Interviewer: The starting design is a 77-residue minibinder: SSAERQRLLRQIRAVKAQIIKYGKQVRKQRALLAKARSGGDPDKARRAASIIEELYDILVYLIAEYNDLSDQYDAAQ

Its target is a DUF5348 domain-containing protein from Thermoanaerobacterium: MEVINGFVKWNYETDRYNIGGYDLHSGDFVDLWDNWSLRWICGRVEFRDGRYVLLTIDKEIKEFSLNQKAKFYNI

A model of the two together, with the target as the first chain:
Amino acid sequence: MEVINGFVKWNYETDRYNIGGYDLHSGDFVDLWDNWSLRWICGRVEFRDGRYVLLTIDKEIKEFSLNQKAKFYNI
Amino acid sequence: SSAERQRLLRQIRAVKAQIIKYGKQVRKQRALLAKARSGGDPDKARRAASIIEELYDILVYLIAEYNDLSDQYDAAQ
């Protein structure tokens, strides 16, 4: 398992979010840093309603924000 | 303390090993799902997809635990 630290970017060539040079796909595992709660929000990438979102452990939908601090788990 | 950091490291390594184990199972089930779909076997495809969803729930939980332990390790002296 490789843990990739980075910031959420948009890859205009692939139309995908990217963390640390890795394009994200449905089923990928990602942590998003929540500046409000000062916690990592852990979830998996899903495609819903025409966009990629994070489905959290509590089954909540969180949207990606550009330049958000994040981790990608290359499993 | 050094003892606390070493205990946390052992827990982190154990959780990481479990993440790797379940990640391999996800890859296996994804291959079975693809084969079942190409072979026109909807019952096998549904079974593989259901197992993948269960594995995703386990993996998200383990990754959240890995994060919590990592935060504790970083905070320990």

How do they sit together?

Designer: The structures and binding effects here are all model predictions, not experimental findings. The binder's second helix lies across the target's strands. Its Tyr56, Leu59, Val60 and Ile63 gather around target Phe29, while its Glu53 and Asp57 form salt bridges with target Arg44 and Lys59. Farther along, binder Tyr66 and Asn67 meet target Tyr73 and its neighbours. The first helix touches both ends of the target chain, Met1 and Ile75.

Interviewer: Each step modifies the incumbent, the best design so far. What do R47K and S50E do in the second helix?

Designer: The pair ranks about level with the start, which stays the incumbent. Neither position holds a steady contact with the target before or after, so the added negative charge has no evident partner there.

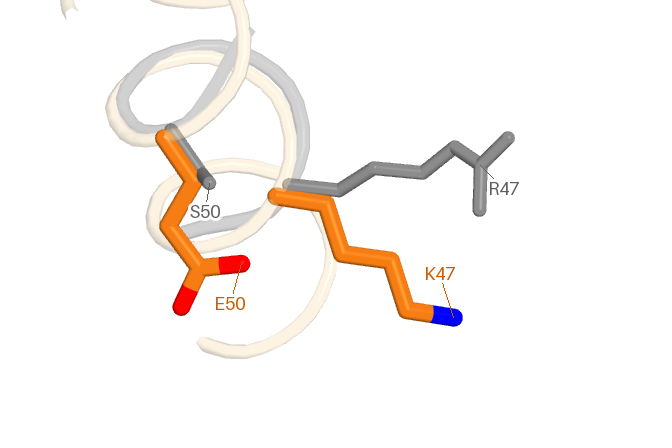
R47K and S50E, with old side chains gray and new ones orange; target residues, blue in close-ups, are too distant to appear here. These views use one predicted model apiece and draw its polar contacts as dashes; some don't hold up in repeat predictions, and the text doesn't count them.

Interviewer: What about the substitution N67H, on the same helix?

Designer: Computed binding goes up, making this the incumbent. Binder Asn67 hydrogen-bonds to target Asp31, Lys71 and Tyr73 and rests against Trp40. Histidine keeps only the bond to Asp31, but lies against Asp31, Trp40 and Lys71. Its flat, polar ring may make up in surface contact for the lost bonds.

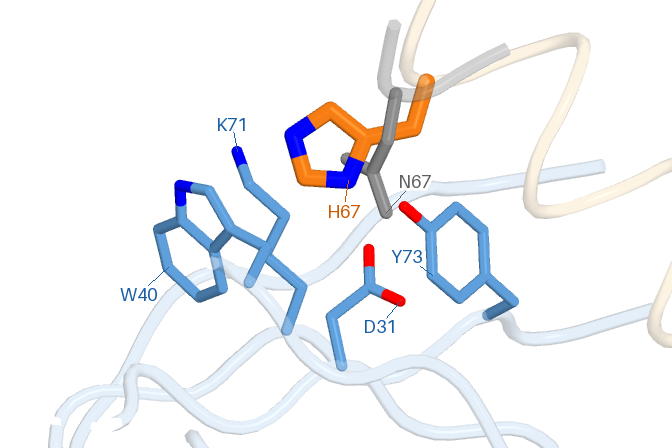
N67H with target Asp31, Trp40, Lys71 and Tyr73.

Interviewer: And I19L, in the first helix?

Designer: It ranks worse and is dropped. Binder Ile19 touches both target Met1 and Ile75, whereas leucine reaches only Met1. Binder Val60 and Tyr61 also lose contacts, so moving the side chain's branch point may disturb how both helices sit.

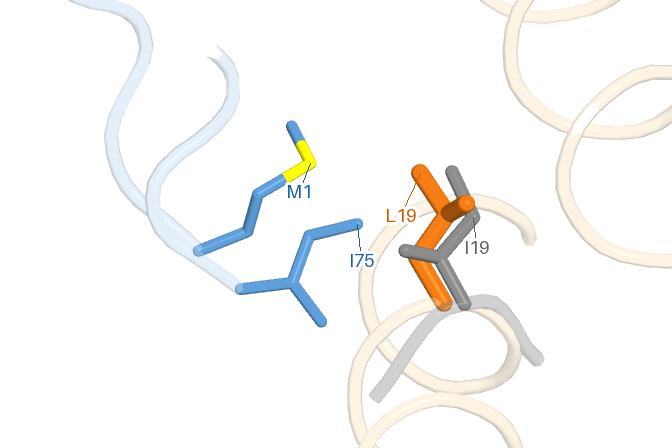
I19L with target Met1 and Ile75.

Interviewer: What happens next door with I20F?

Designer: Computed binding falls sharply, and isoleucine stays. In the incumbent, binder Ile20 only grazes target Met1. The phenylalanine variant cannot be placed reliably on the target, so there are no contacts to explain the drop.

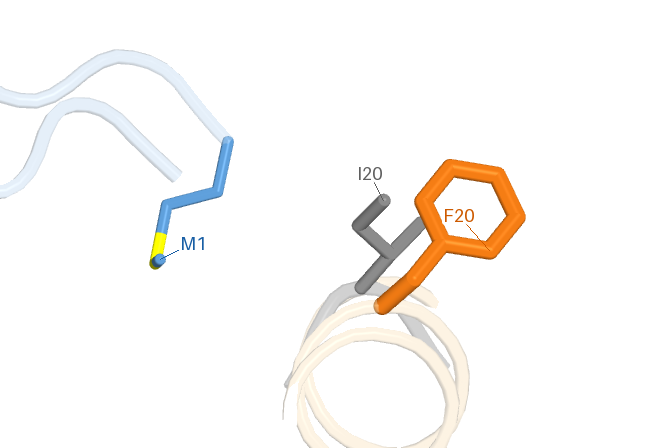
I20F with target Met1.

Interviewer: How does D71E fare, late in the second helix?

Designer: It scores above the incumbent and replaces it. Binder Asp71 has no steady target contact, while glutamate, one methylene longer, just brushes target Trp40. Binder His67 also gains a hydrogen bond to target Tyr73. With the charge unchanged, reach is the likely advantage.

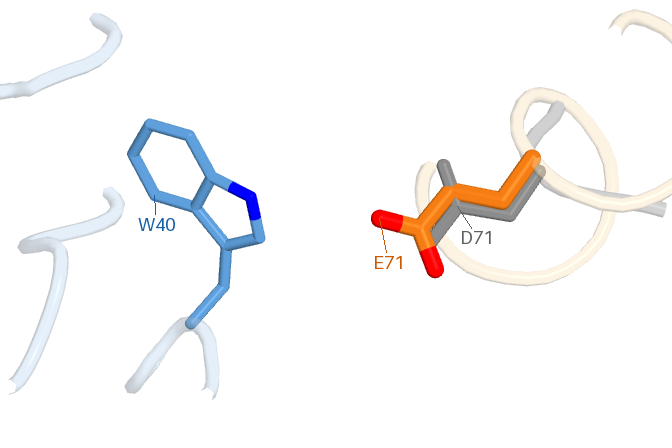
D71E with target Trp40.

Interviewer: What about V60S with Y61P, in the middle of that helix?

Designer: Computed binding is about unchanged, and neither is kept. Binder Val60 nestles against target Phe29, Cys42, Gly43 and Ile57, whereas serine only skims Phe29, Arg44 and Ile57. Proline keeps tyrosine's contact with target Ile57, and binder Ile63 trades target Cys42 for Ile75. Losing hydrophobic contact and putting proline in a helix would usually cost something, and the contacts don't explain this tolerance.

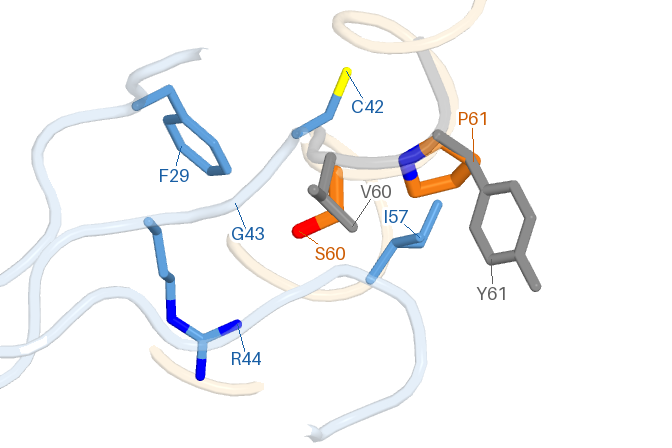
V60S and Y61P with target Phe29, Cys42, Gly43, Arg44 and Ile57.

Interviewer: And Y66F, which removes a hydroxyl from the second helix?

Designer: It ranks about the same, so the incumbent stands. Both rings lie against target Met1 and Tyr73, and phenylalanine adds target Val3. The hydroxyl appears dispensable, though removing it brings no clear benefit here.

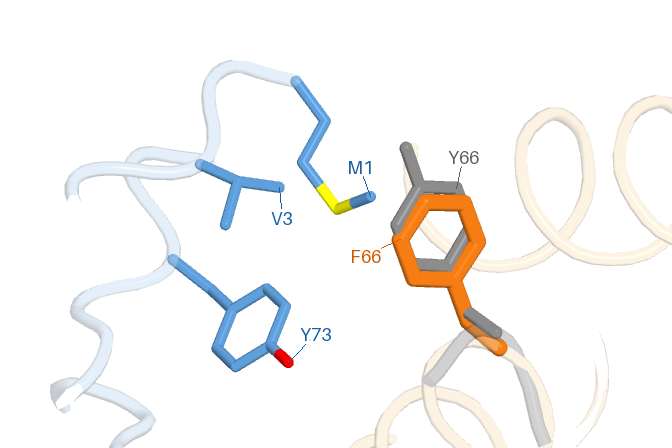
Y66F with target Met1, Val3 and Tyr73.

Interviewer: In the first helix, what comes of K16Q with I19L?

Designer: The pair scores far below the incumbent and is discarded. Glutamine touches target Met1 as lysine does, but leucine again misses target Ile75. Binder Val60 loses target Cys42, and binder His67 loses its packing against target Asp31 and Lys71. The drop exceeds that of I19L alone, which hints at a cost from K16Q, although the incumbent has changed in between.

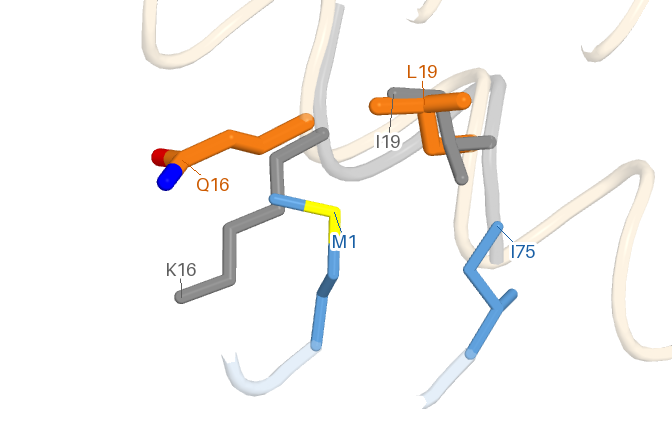
K16Q and I19L with target Met1 and Ile75.

Interviewer: This step combines Y66F with H67N, restoring the asparagine. How does it rank?

Designer: It ranks better, and both substitutions carry forward. Binder Phe66 again adds target Val3. Asparagine gives up histidine's hydrogen bonds to target Asp31 and Tyr73, makes one to Lys71, and still touches Asp31 and Trp40. Binder Glu71 now settles against target Trp40 and forms a salt bridge with target Lys71. Since Y66F alone makes no clear difference, asparagine seems to help in this setting, perhaps by leaving room for the glutamate, which is absent when histidine ranks better.

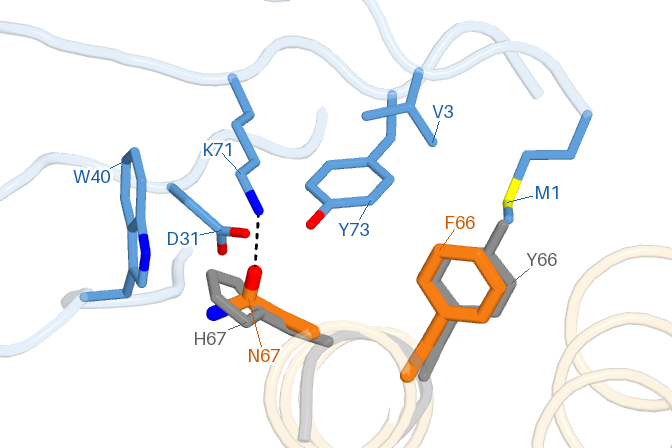
Y66F and H67N with target Met1, Val3, Asp31, Trp40, Lys71 and Tyr73.

Interviewer: What does K16V do in the first helix?

Designer: Computed binding goes down steeply, so lysine remains. Valine still touches target Met1, but binder Ala64 loses target Cys42, and binder Asn67 and Glu71 both lose target Trp40. Lysine's long, charged side chain may support a seating of the binder that neither valine nor glutamine preserves.

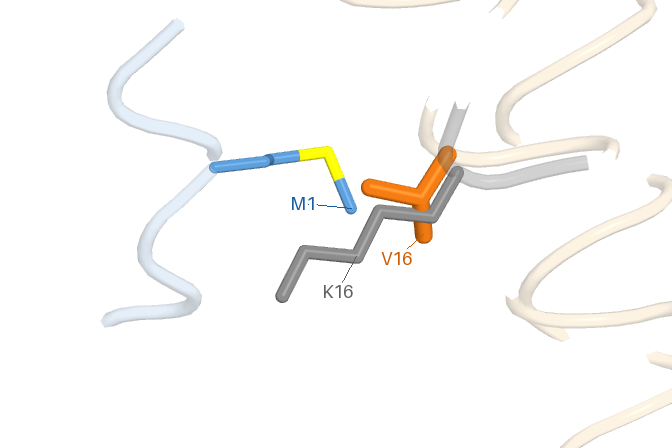
K16V with target Met1.

Interviewer: And A64S, in the second helix?

Designer: That scores below the incumbent and is set aside. The methyl group of binder Ala64 sits against target Cys42, which serine hardly reaches, and the salt bridge from binder Glu71 to target Lys71 disappears. A hydroxyl probably suits this small nonpolar spot poorly.

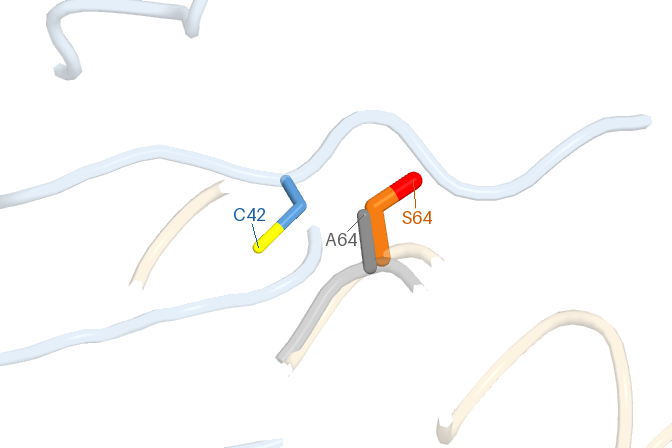
A64S with target Cys42.

Interviewer: How about R27M, in the first helix?

Designer: It is a poorer predicted binder and isn't kept. Binder Arg27 donates a hydrogen bond to the backbone of target Ile75. Methionine's side chain has no donor and finds no steady contact. Losing a positive charge near the end of the target chain may also matter.

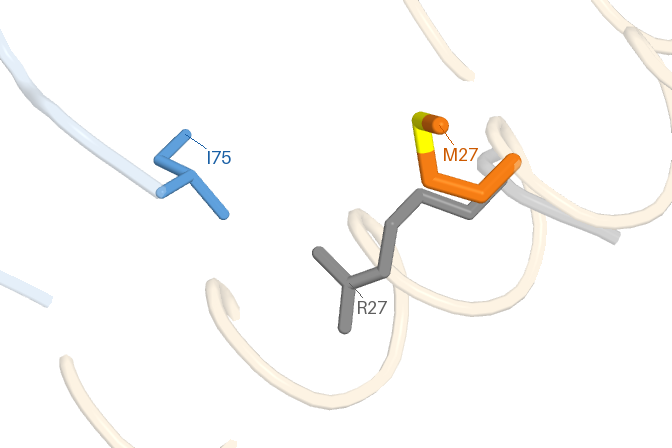
R27M with target Ile75.

Interviewer: What happens when S50A accompanies A64S in the second helix?

Designer: The pair ranks worse, leaving the incumbent in place. Binder position 50 has no lasting target contact either way, and Ser64 again loosens the contact with target Cys42. Binder Glu71 gains a hydrogen bond to target Trp40, apparently without compensating. A64S is the likely cause, since it also ranks worse alone.

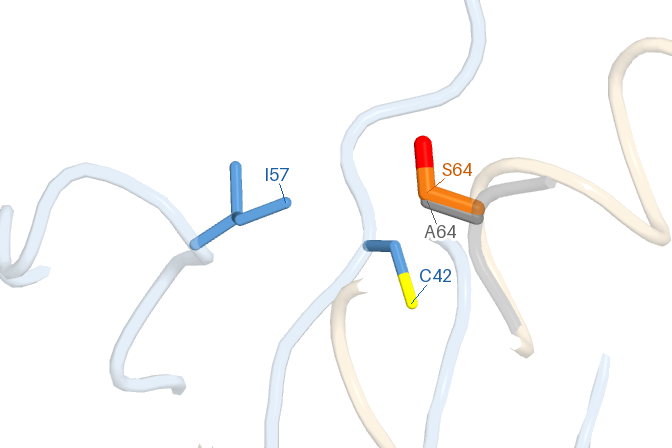
A64S with target Cys42 and Ile57.

Interviewer: And I63M with A64L, on the same helix?

Designer: Computed binding drops a long way, and both are rejected. Methionine keeps isoleucine's contacts with target Phe29, Cys42 and Tyr73 and adds Met1 and Ile75, while leucine reaches target Ile57 as well as Cys42. Binder Asn67 swaps its hydrogen bond to target Lys71 for bonds to Asp31 and Tyr73, and both it and binder Glu71 come away from target Trp40. The extra bulk may shift the helix, though neither substitution can be blamed alone. More contacts need not mean a better fit.

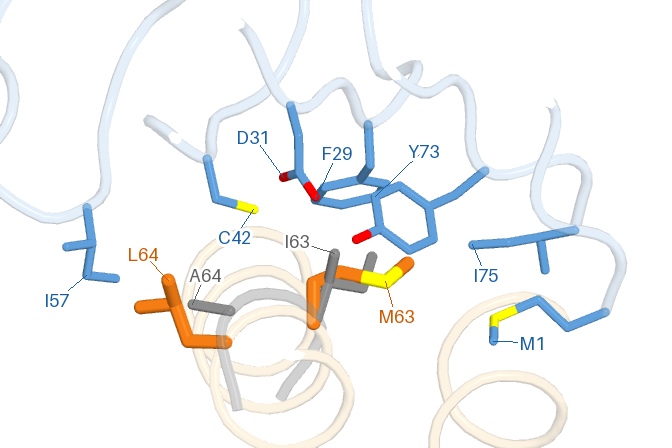
I63M and A64L with target Met1, Phe29, Asp31, Cys42, Ile57, Tyr73 and Ile75.

Interviewer: What do V26L and R27K do in the first helix?

Designer: They give a better predicted binder, which becomes the incumbent. Binder Val26 has no steady target contact, but the longer leucine reaches target Phe29. Lysine preserves arginine's hydrogen bond to the backbone of target Ile75, and binder Arg30 gains one to the backbone of target Gly27. Fuller burial of the aromatic ring and the added bond plausibly help, but the credit belongs to the pair.

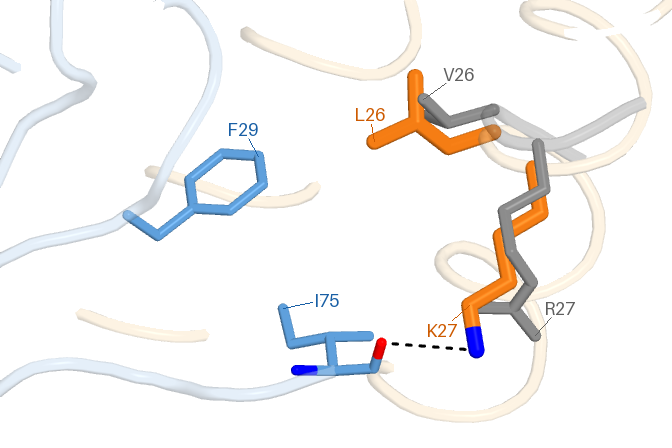
V26L and R27K with target Phe29 and Ile75.

Interviewer: And L9Q, early in that helix?

Designer: It scores about level with the incumbent and is not adopted. Neither leucine nor glutamine engages the target steadily. Binder Asn67 loses its contact with target Asp31, at no evident cost.

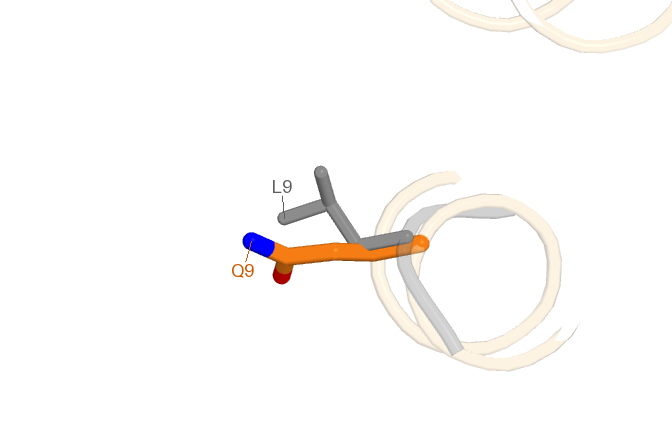
L9Q, with no target residue near enough to be drawn.

Interviewer: Which design comes out best overall?

Designer: The one carrying V26L, R27K, Y66F and D71E, with position 67 back at asparagine. It ranks far better than the start, and its interface is predicted with confidence. Its sequence is: SSAERQRLLRQIRAVKAQIIKYGKQLKKQRALLAKARSGGDPDKARRAASIIEELYDILVYLIAEFNDLSEQYDAAQ

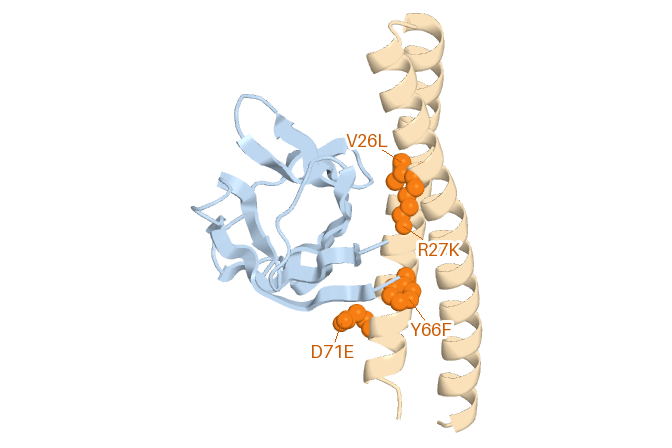
The final complex, with the target pale blue, the binder pale orange and side chains that differ from the start as orange spheres.

Interviewer: So what does this target want from a binder?

Designer: The predictions favor hydrophobic cover for target Phe29 and Cys42, supplied by binder Leu26, Tyr56, Leu59, Val60, Ile63 and a small, nonpolar Ala64, although positions 60 and 61 tolerate a paired change. At the target's chain ends, they favor binder Lys16, the beta-branched Ile19, an aromatic ring at 66 and a positively charged hydrogen-bond donor at 27.

Around target Trp40 and Lys71, they favor the longer acid, binder Glu71, alongside a compact Asn67. Binder Arg30 adds a bond to the target backbone, and the salt bridges from binder Glu53 and Asp57 persist, though no step tests them.

The predictions weigh against leucine at binder position 19, phenylalanine at 20, valine at 16, methionine at 27, serine at 64, and methionine and leucine together at 63 and 64. Substitutions at 9, 47 and 50, which lack steady target contacts, show no benefit. What they mostly favor is a modest gain in reach at the edges of the interface that leaves its central packing intact.